# Shaping a Minibinder for a NO VEIN Domain Protein

The target was a NO VEIN C-terminal domain-containing protein from Burkholderiales, possibly one domain of it.

Target sequence: MNKLSRWAVEAAMDEFVRVGREAFLQKYHFGPAREFFVIHPSTGLPCDSKAVVGAAYGLQFTEHGPLRPQDFSGGQATVVKVLKGLGFELSDAETTNASNKERAWTRHENELIVADYLEMLLKELAGQKYNKADRARALMPLLNDRSKGSIEFKRANISAVMIELGFPSLQGYKPRANFQRDGLVNVVAEQVEHLPMLDKAAELAVDRPADVPESVAYQGVRSEPPRREHRADEPRPTYVRRGIKRDYFEREARNRSLGSAGERFIVQYEQWRLAQLGVGQLADRVEHVAATKGDGLGYDVLSFETDGRERFIEVKTTAHDAATPFFVSVNEVEFARERAEQFRLCRLYHFRTAPKFFELSGAIEQHCHLDPSTFKASF

Starting binder, 64 residues: MKEYPAPLSGKPDTLSIFEAVKEPKFKKFLKKGYSPFWALILVQLTQDYPPEEAEKILEEYKKE

The site was largely helical, mixing greasy target residues (V19, L112, L139, L142) with polar ones (Q26, E111, E119, H194). All structures and outcomes here were computed, not measured. Each design mutated the baseline, the best binder so far.

## 1. S16T

S16T was judged against the baseline, and its predicted binding was worse. Serine and threonine at this loop position both only grazed target E119, leaving the decline unexplained locally. Elsewhere, binder I17 lost target L112, and binder Y61 lost its hydrogen bond to target H194.

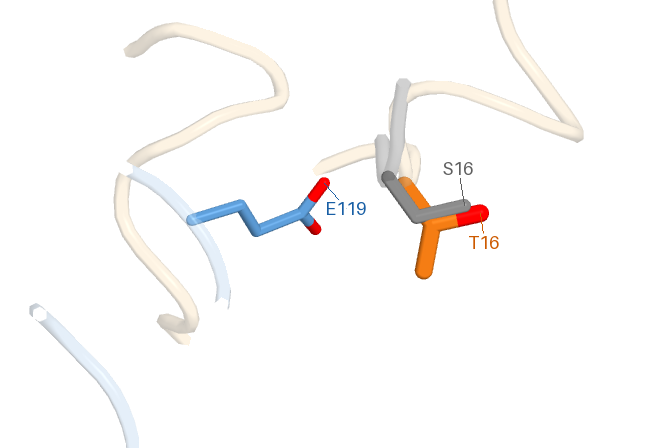
S16T beside target E119, with the old side chain gray, the new one orange and target residues blue. Only one of the repeated predictions is pictured each time, with dashes for its possible hydrogen bonds; some don't hold up in repeat predictions, and the text doesn't count them.

## 2. P36Y

With P36Y, the binder was expected to bind less well. The helix 3 proline had rested against target H108, E111 and L112. Tyrosine kept these and added backbone hydrogen bonds to target R18 and V19, but binder F18, K27 and K31 each lost a contact. The bulky ring may have unsettled the wider fit.

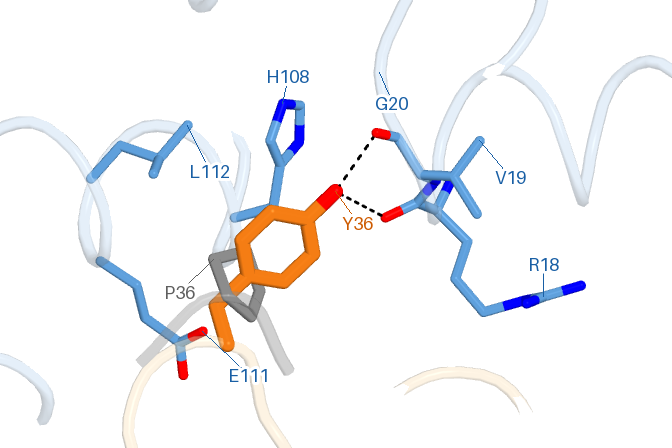
P36Y with target R18, V19, G20, H108, E111 and L112.

## 3. F18L+F37S

The forecast for F18L+F37S was far weaker binding, with no reliable bound structure. Binder F18, in helix 1, had lain against target D116, R135, A138, L139 and L142, while F37, in helix 3, met target Q191 and H194. Losing either ring could have been responsible.

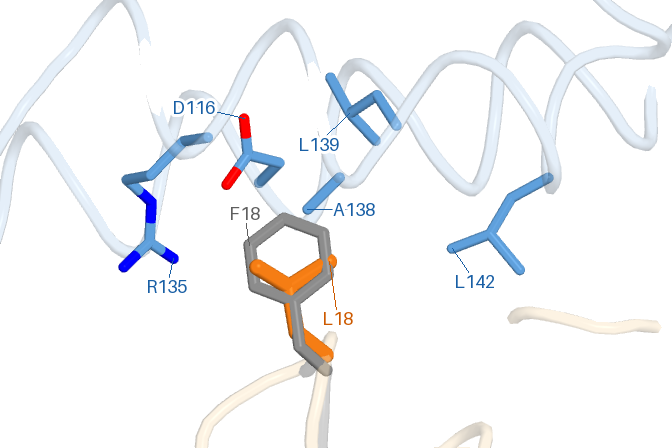
F18L, laid onto the earlier pose, with target D116, R135, A138, L139 and L142.

## 4. I17L+K27Q+E64L

I17L+K27Q+E64L bound better in the prediction and became the baseline. In helix 1, leucine kept target A115, D116 and a backbone hydrogen bond to E119, but lost L112. In helix 2, glutamine gave up lysine's hydrogen bond to target Q26, and terminal position 64 made no lasting contact either way. Binder W38 gained target E190, and binder K31 no longer crowded the like-charged target K27. No single mutation could be credited.

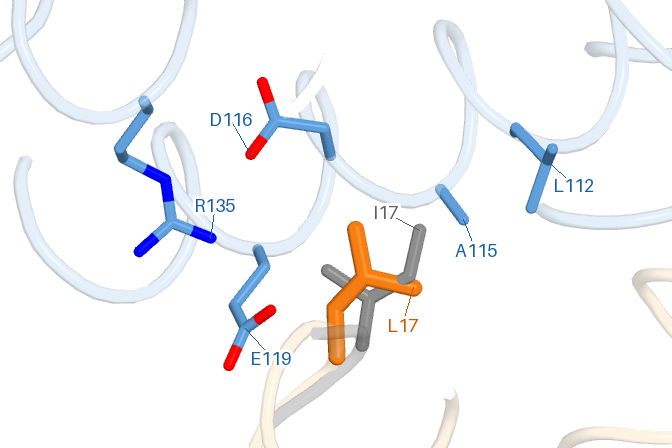
I17L with target L112, A115, D116, E119 and R135.

## 5. F18H+V21I

Given F18H+V21I, the binder was predicted to bind much more poorly, and its position became uncertain. Both original helix 1 residues had touched target L142. Polar histidine may have suited that greasy patch badly, or the larger isoleucine may have crowded it.

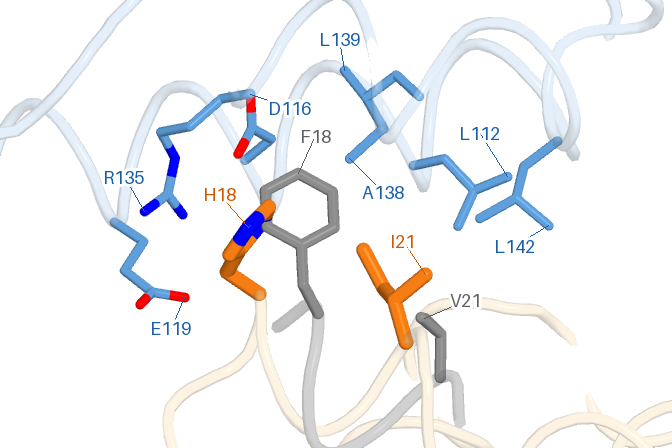
F18H+V21I with target L112, D116, E119, R135, A138, L139 and L142.

## 6. L8Y+D13F

L8Y+D13F likely improved binding, by computation, and was carried forward. Both mutations lay in a loop. Position 8 went from brushing target M197 to brushing H194 and P196. Binder D13 had lacked a stable partner, whereas phenylalanine settled against target L195 and M197. This hydrophobic contact plausibly supplied the gain, though it was not tested alone.

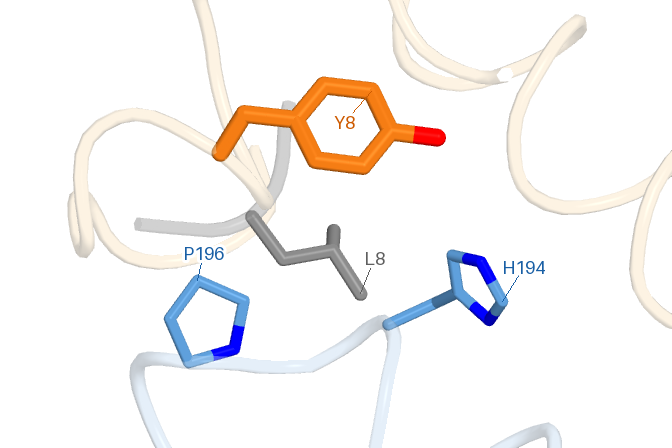
L8Y with target H194 and P196, the old binder laid onto the new pose.

## 7. K31M

K31M showed better modelled binding and became the baseline. The helix 2 lysine had touched target Q26 and K27; methionine kept both and added A23. An uncharged, flexible chain probably suited the alanine and the hydrocarbon stems of its neighbors, without placing a positive charge near target K27.

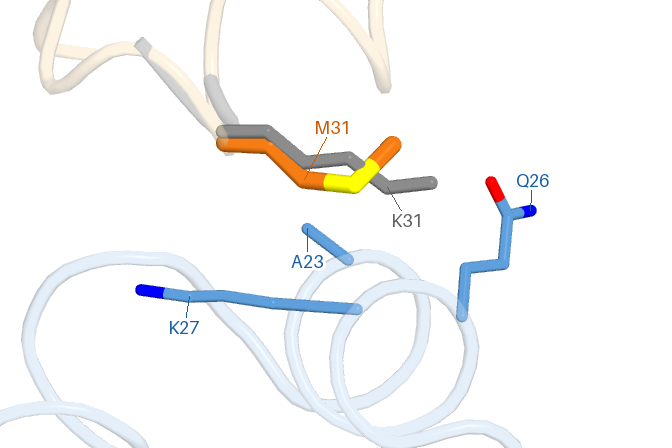
K31M with target A23, Q26 and K27.

## 8. F18N+Q27K

With F18N+Q27K, binding was expected to be far worse, and no dependable complex emerged. Small, polar asparagine replaced the ring covering target L139 and L142. Lysine displaced binder Q27, which by now hydrogen-bonded to target E22 and the A23 backbone. Lysine had been tolerated there initially, making F18N the stronger suspect.

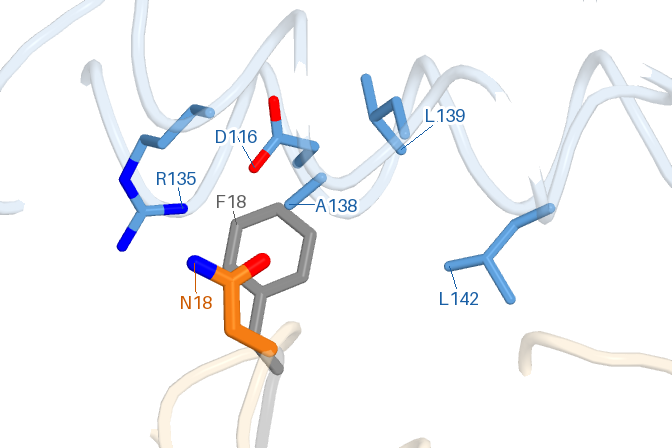
F18N with target D116, R135, A138, L139 and L142.

## 9. Y8K

The prediction for Y8K was essentially unchanged binding, so tyrosine stayed. Both side chains merely skimmed target P196. This tolerance suggested that F13 had mattered more than Y8 in design 6.

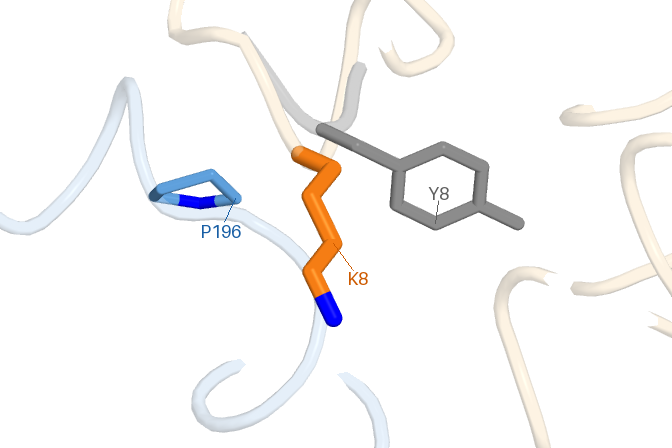
Y8K beside target P196.

## 10. L17M+M31Q+P36A

L17M+M31Q+P36A was judged about equal in predicted binding, and the baseline stood. Methionine reproduced binder L17's contacts. Glutamine at 31 lost target Q26 but hydrogen-bonded to the A23 backbone. Alanine at 36 lost target H108, kept L112 and met E111 through a backbone hydrogen bond. Each seemed tolerable, although gains and losses could have cancelled.

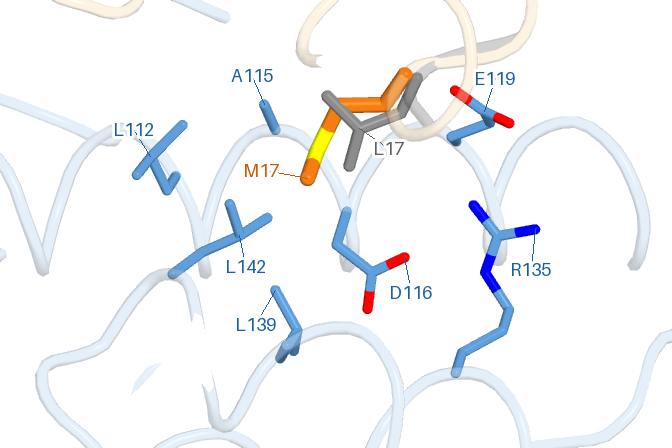
L17M with target L112, A115, D116, E119, R135, L139 and L142.

## 11. L17A+L30K

Carrying L17A+L30K, the binder was predicted to bind far less well and could not be placed reliably. Alanine shortened the side chain facing target A115 and D116, while lysine brought charge to helix 2 where leucine had met target A23 and H108. Either loss of hydrophobic packing might explain the result.

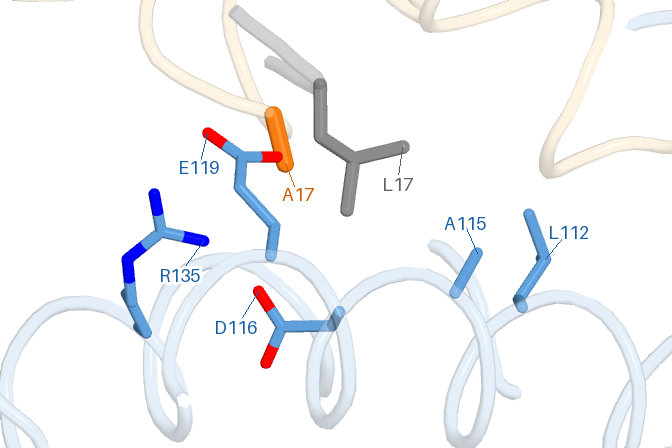
L17A with target L112, A115, D116, E119 and R135.

## 12. A6E+L30Y+S35N

The computed verdict on A6E+L30Y+S35N was weaker binding. Loop position 6 lost its faint touch on target M197. Tyrosine at 30 left target A23 for V19 and hydrogen-bonded to H108, E111 and the R18 backbone. Asparagine at loop position 35 traded serine's hydrogen bond to target E111 for contact with Q191. The binder shifted and its F13 lost target L195, so the new bonds apparently did not repay the disruption.

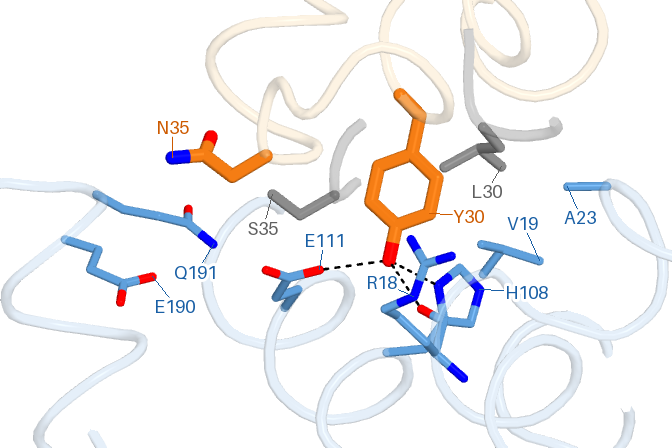
L30Y+S35N with target R18, V19, A23, H108, E111, E190 and Q191.

## 13. V21K+P36I

V21K+P36I was predicted to bind much worse, with no trustworthy pose. Lysine introduced charge where valine had touched target L142, and branched isoleucine replaced the compact proline beside target H108, E111 and L112. Either could have spoiled the fit.

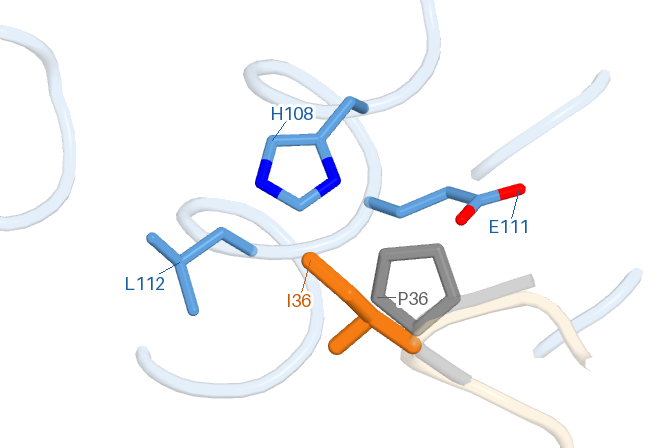
P36I with target H108, E111 and L112.

## What the target wanted

Design 7 was the best overall, carrying L8Y+D13F+I17L+K27Q+K31M+E64L. Its predicted interface was confident and its predicted binding far better than the start's.

Final binder: MKEYPAPYSGKPFTLSLFEAVKEPKFQKFLMKGYSPFWALILVQLTQDYPPEEAEKILEEYKKL

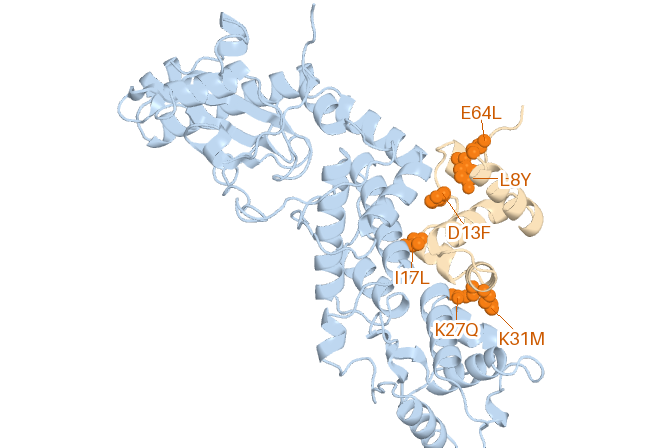
The final complex, target pale blue and binder pale orange, with side chains changed from the start as orange spheres.

The predictions favored a hydrophobic core: binder F18 and V21 against target L142 and its surroundings, a sizable nonpolar residue at 17 against target A115, and F13 over target L195 and M197. Helix 2 suited leucine at 30 and uncharged residues at 27 and 31, with methionine preferred to lysine beside target K27. Binder S35 and a compact residue at 36 faced target E111, while the aromatic F37, W38 and Y61 gathered around target H194. Position 8 was permissive.

The predictions argued against threonine at 16 and tyrosine at 36. Replacing F18, shrinking 17 or 37, charging 21 or 30, and enlarging 30 also looked risky, although these changes were only tried in combinations.